# Shaping a nanobody against CbiX

The target was the bacterial cobalamin biosynthesis protein CbiX, or possibly one domain of it: MAKLLFLGVHGSADPTNAAMPFIMANGAKQAGHEAQIVLANEAVDLLTGPVAENLVPFGWPPFKEILAETLAAKIPIHV

The starting nanobody was: QVQLVESGGGLVQAGGSLRLSCAASGAFSSLLTMTWFRQAPGKEREFVAAVIGNGLFTTYLPSVKGRFTISRDNAKNTVYLQMSSLKPEDTAVYYCGGVELYIGTSEDFYNYWGQGTQVTVSS

Both chains are numbered sequentially, without an antibody scheme. The site had two parts. On the target's helical face, L47, E53, K64, L67 and L71 met mainly the nanobody's CDR2. Beside it, the target's terminal stretch, K74 to V79, ran along CDR3, where binder L101 and I103 made backbone hydrogen bonds with target V79 and I77, respectively.

Nothing was measured at the bench: every structure was predicted, and every outcome was judged from the computed interface. Each round changed the parent sequence, meaning the best nanobody up to then.

## The helical face and target H78

Round 1 combined L56->I with Y102->S, and predicted affinity was lower. Binder L56 had rested against target E53, and binder Y102 against target H78. The variant could not be placed reliably on the target, so there were no new contacts to read, and neither change could be blamed alone.

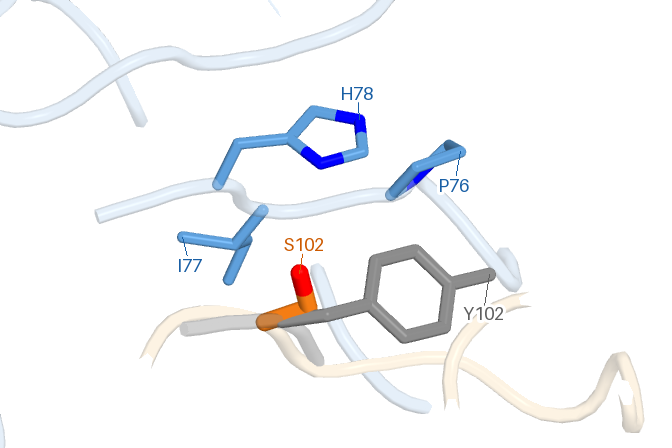
Y102->S beside target P76, I77 and H78, with the old side chain in gray, the new one in orange and target residues in blue. These views use one predicted model apiece and draw its polar contacts as dashes; only those that persist from model to model count as bonds in the text.

Round 2 tried F57->T, a predicted loss. The phenylalanine had lain across target K64, L67 and L71, and with threonine no dependable binding arrangement emerged. A small, polar side chain probably covered those leucines poorly.

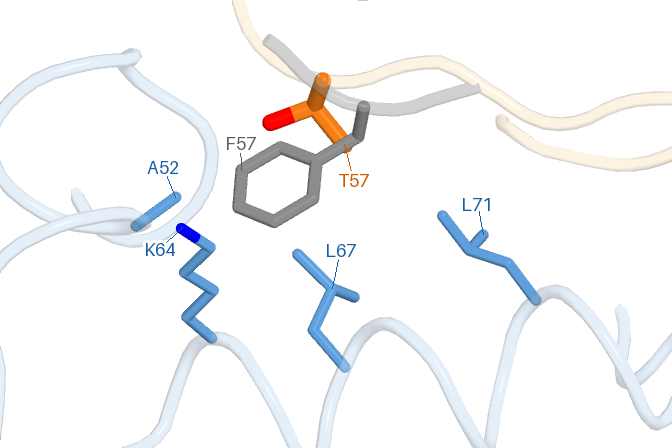
F57->T with target A52, K64, L67 and L71.

In round 3, N54->H and F57->K made a poorer predicted binder. Binder N54 had only grazed target P50, whereas F57 had sat on a largely hydrophobic patch. A charge there may have been unwelcome, but the variant's placement was uncertain, and the histidine could also have contributed.

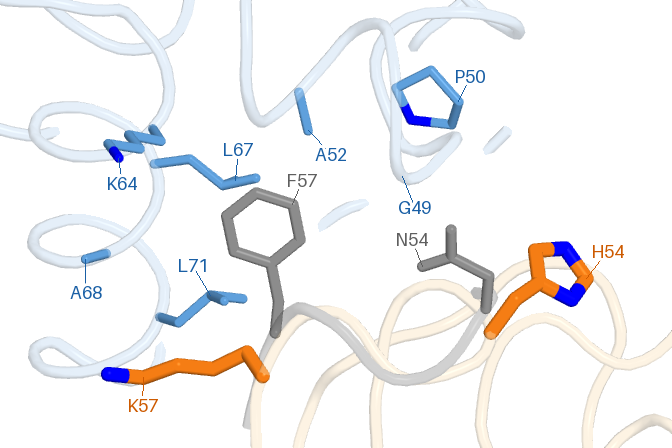
F57->K and N54->H near target G49, P50, K64, L67 and L71.

With Y102->F in round 4, computed binding went down. This removed just the hydroxyl from the ring that lay against target H78, yet no trustworthy complex was predicted. The position may have preferred some polarity, although the tyrosine had shown no hydrogen bond to the target. The starting nanobody remained the parent sequence.

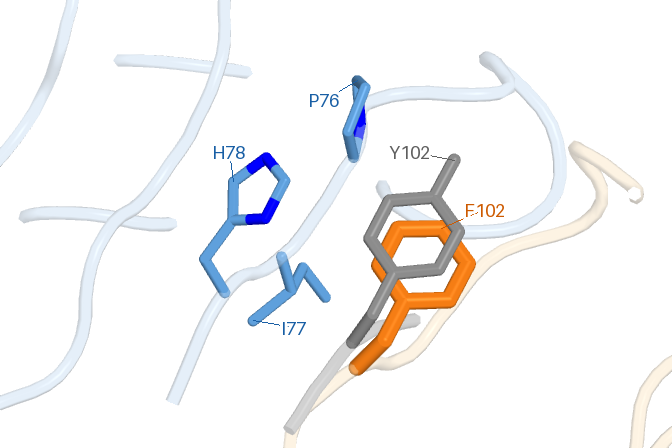
Y102->F alongside target P76, I77 and H78.

## The backbone pairing at target I77 and V79

Round 5 introduced L101->N, and the predicted gain was large. Like the leucine, the asparagine touched target V79 and paired with its backbone. Elsewhere, binder I103 lost contact with target L47. These contacts did not explain the gain, though a small polar side chain may have suited the end of the target chain. This variant became the parent sequence.

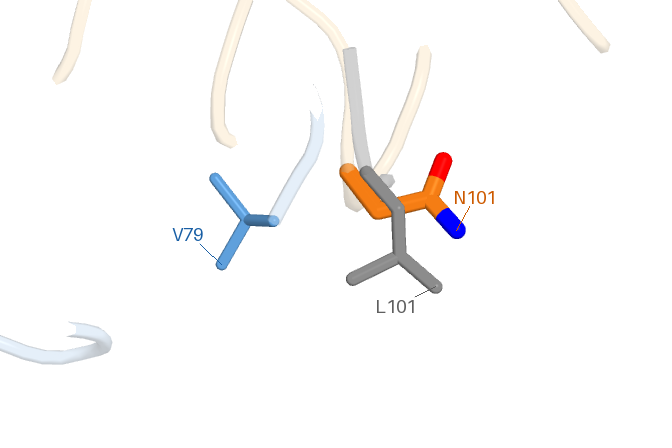
L101->N next to target V79.

Round 6 brought L32->Y, N54->H, N101->Q and Y102->S together, and the result was expected to be a much weaker binder. In the parent sequence, L32 and N101 had both met target V79, Y102 had met target H78, and N54 had brushed target G49. With four changes and no reliable complex, the cause stayed unresolved.

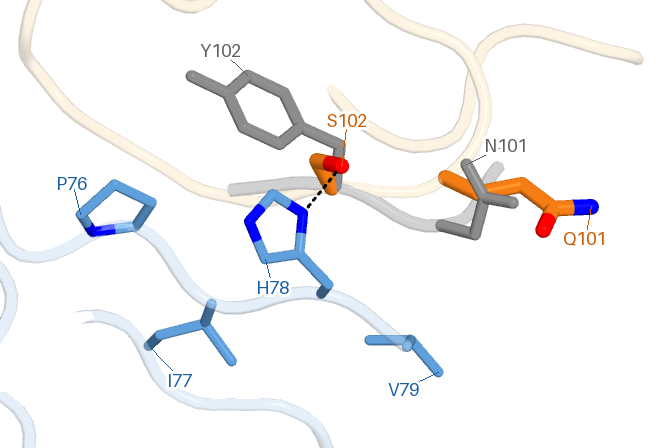
N101->Q and Y102->S along target P76 to V79.

After F57->Y and I103->L in round 7, predicted affinity was far lower. Locally, both looked reasonable. Binder Y57 hydrogen-bonded to the backbone of target L46, while binder L103 kept the pairing with target I77 and reached target L71. However, binder T59 and Y60 lost their hydrogen bonds to the target's L71 and K74 region. New contacts at the changed positions were thus no guarantee of a better interface overall.

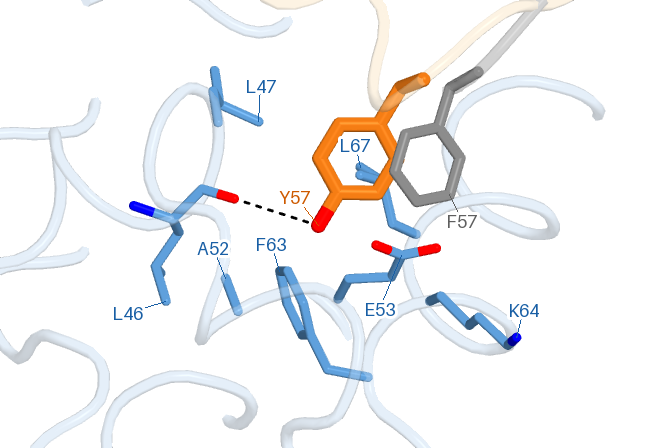
F57->Y among target L46, L47, K64 and L67.

Round 8 paired L56->G with I103->V and gave a better predicted binder. Glycine gave up most of the contact with target E53, which binder F57 now picked up. Valine, a branched hydrophobic residue one carbon smaller than isoleucine, preserved both packing and backbone pairing with target I77. Trimming may have let the loops settle more comfortably, though the two effects were not separated. Both changes entered the parent sequence.

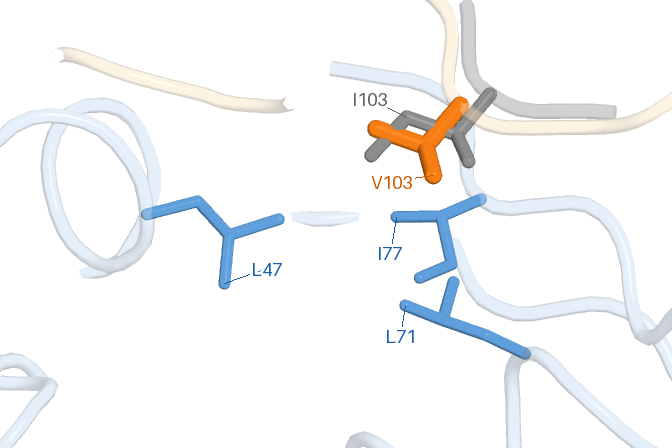
I103->V with target L47, L71 and I77.

Round 9 made the reversal N101->L, and computed binding went down sharply. Once again, both residues touched target V79 and bonded to its backbone. The preference for asparagine had now appeared in two backgrounds, each time as a single change, even though the contacts offered no reason for it.

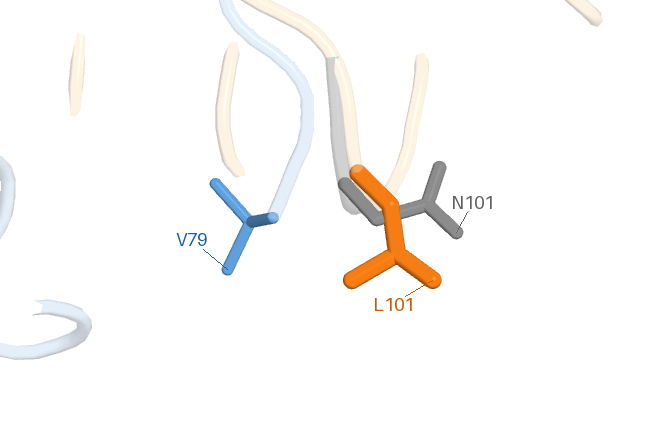
N101->L next to target V79.

## CDR1, CDR2 and the surface around target L47

In round 10, L32->W and G56->V produced a large predicted loss. Binder L32 had only skimmed target L47, T48 and V79, whereas tryptophan pressed against target V44 and V79. The new valine scarcely reached target G49. Meanwhile, binder F57 lost target E53 and K64, and binder Y102 lost target H78. The added bulk may have disturbed the fit, despite new CDR3 contacts with target L47 and P76.

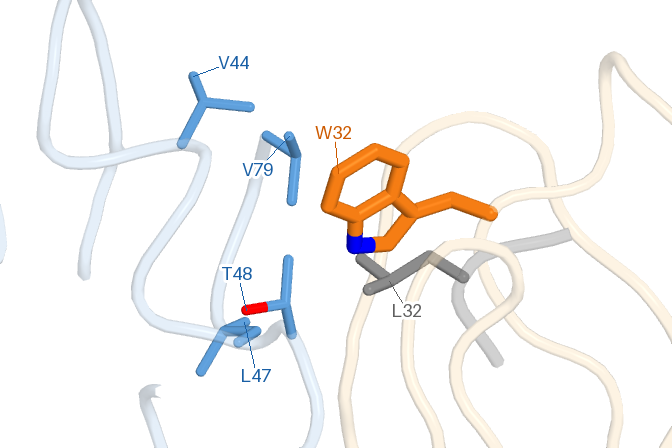
L32->W near target V44, L47, T48 and V79.

The round 11 variant, with I52->V and F57->Y, was expected to be a weaker binder. Shortening binder residue 52 loosened its contact with target L47. The tyrosine kept target A52 and L67 and added L71, but gave up L47, E53, F63 and K64. Binder Y102 again left target H78. Thinner packing was a plausible cause, with either change potentially responsible.

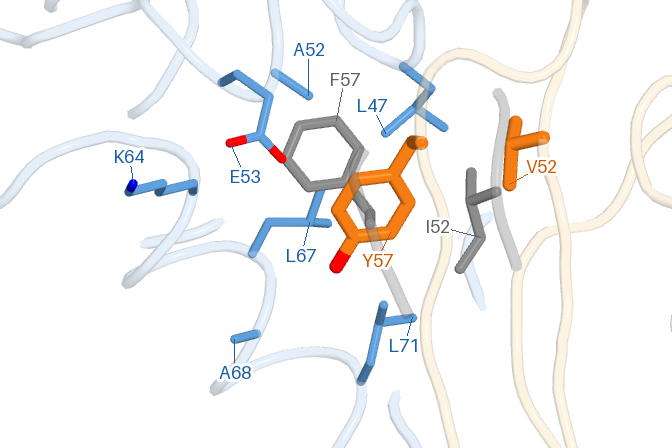
F57->Y and I52->V facing target L47, A52, K64, L67 and L71.

Round 12 tested T59->F with N101->V and yielded a much poorer predicted binder. Binder T59 had leaned on target L71, and binder N101 had paired with target V79. The variant had no convincing placement. Losing the asparagine was a likely contributor, given the leucine results, but the large ring at 59 might also have interfered.

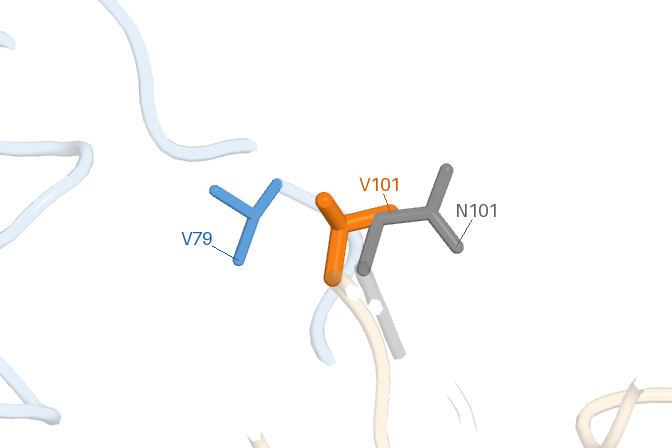
N101->V beside target V79, with the variant laid onto the earlier design's pose.

Round 13 combined F57->L and G104->T, and predicted affinity was higher. Leucine covered less than the ring had, retaining only target L47 and A52. Threonine met target P76, where glycine had made no lasting contact. The nanobody also shifted: its N101, Y102 and V103 gained contacts with target H78, I77 and L47, respectively, while its F109 left target H78. A closer fit of CDR3 may have outweighed the smaller CDR2 footprint. The pair was carried forward together.

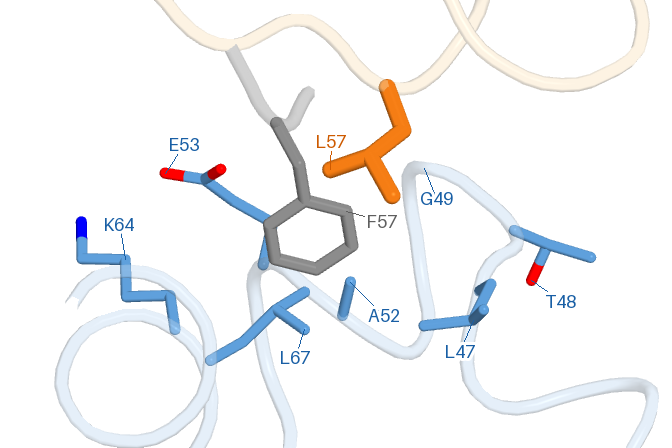
F57->L among target L47, A52, E53, K64 and L67.

## Side chains around target P76 to V79

Y102->T, in round 14, left computed binding about the same. Tyrosine had touched target P76, I77 and H78, while threonine kept P76 and H78 and added a hydrogen bond to the histidine. Binder N101 and V103 lost some packing, which perhaps offset that bond. The parent sequence kept its tyrosine.

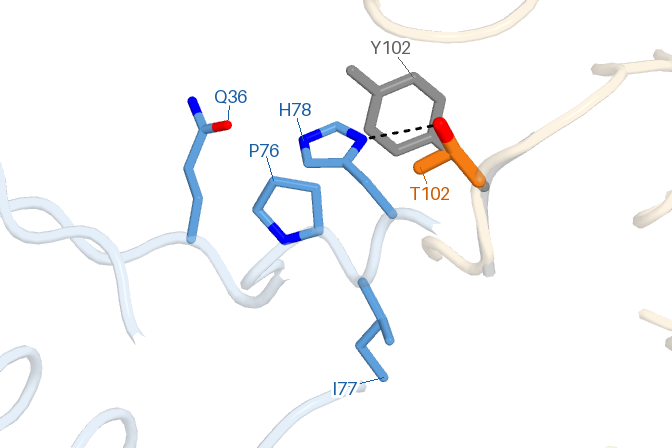
Y102->T with target Q36, P76, I77 and H78.

Round 15 tried L32->R, and predicted affinity was essentially unchanged. Arginine lay against target V79 as leucine had, presumably using the hydrocarbon part of its flexible side chain. The change was not kept.

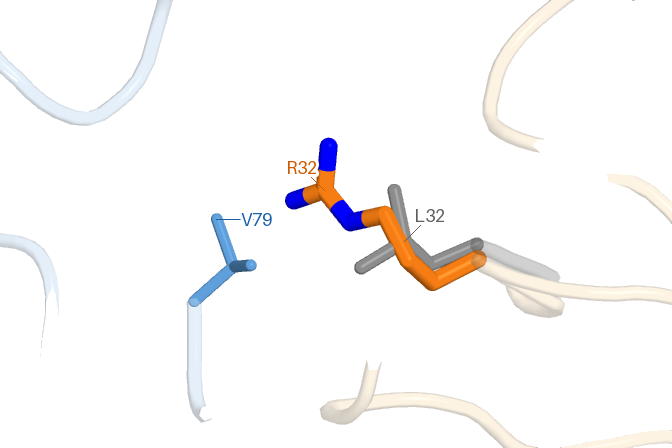
L32->R next to target V79.

Round 16 made M34->V, Y102->T, S106->D and F109->Y, for a predicted gain. Binder T102 again hydrogen-bonded to target H78. Aspartate settled against target K74, which serine had only brushed, and their opposite charges may have helped. Binder Y109 kept target P76, added H78 and formed a hydrogen bond to target Q36, something a phenylalanine side chain could not offer. Binder residue 34 had no consistent target contact before or after.

Against these additions, binder N101 lost its contact with target H78, and binder T105 lost a backbone hydrogen bond to target K74. Since Y102->T alone had been neutral, the gain probably needed at least one of the other changes. All four passed into the parent sequence.

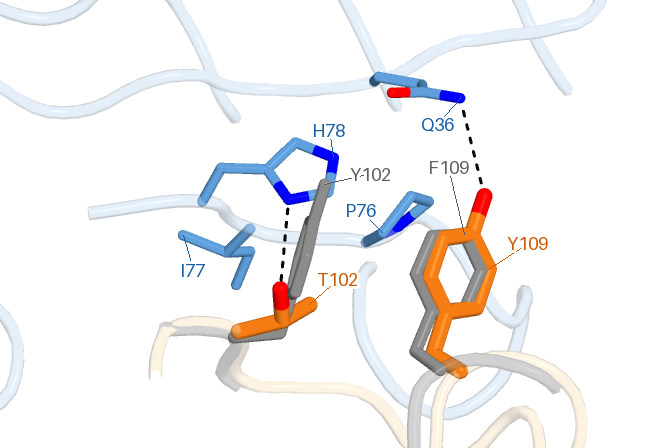
Y102->T and F109->Y around target Q36, P76, I77 and H78.

With T102->F and T104->L in round 17, computed binding went down steeply. Both threonines had rested on target P76, and T102 had also bonded to target H78. The replacements were larger and lacked hydroxyls, and no reliable complex was predicted. This echoed round 4 at position 102, although the leucine's share was unknown.

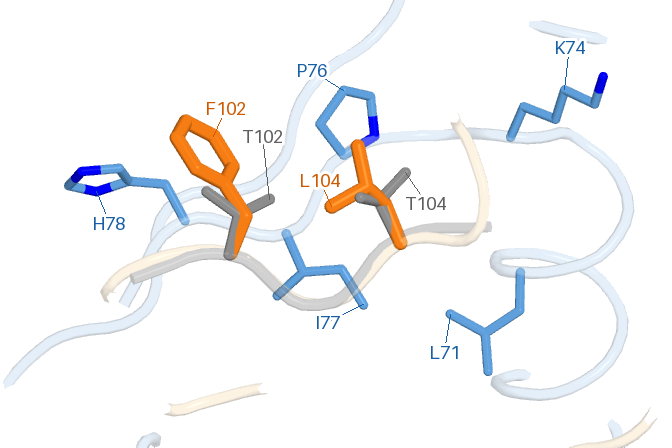
T102->F and T104->L near target L71, K74, P76, I77 and H78.

## The interface as a whole

The best design came from round 16. It had a confidently modelled interface and was expected to be a far stronger binder than the starting nanobody. It carried M34->V, L56->G, F57->L, L101->N, Y102->T, I103->V, G104->T, S106->D and F109->Y.

Its sequence was: QVQLVESGGGLVQAGGSLRLSCAASGAFSSLLTVTWFRQAPGKEREFVAAVIGNGGLTTYLPSVKGRFTISRDNAKNTVYLQMSSLKPEDTAVYYCGGVENTVTTDEDYYNYWGQGTQVTVSS

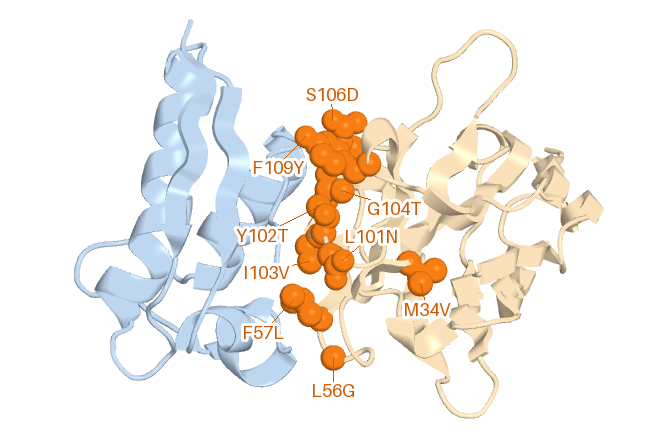
The whole final complex, with the target in pale blue, the binder in pale orange and side chains that differ from the start as orange spheres.

So what did this target want from a binder? The predictions favored a CDR3 laid along its terminal stretch, with binder positions 101 and 103 pairing with the backbone of target V79 and I77. Asparagine over leucine at 101 was the clearest single preference. Position 103 held a compact hydrophobic valine, and 102 accepted tyrosine or threonine against target H78. Binder T104 on target P76, D106 beside target K74 and Y109 reaching target Q36 were favored too, though only as parts of combined changes.

On the helical face, the predictions favored a nonpolar side chain at binder 57, phenylalanine or leucine, with glycine at 56 in the best combination and threonines at 59 and 105 against target L71. They argued directly against threonine at 57, leucine at 101 and phenylalanine at 102. More tentatively, because other changes came along, they argued against lysine or tyrosine at 57, serine at 102 and large aromatic rings at 32 or 59.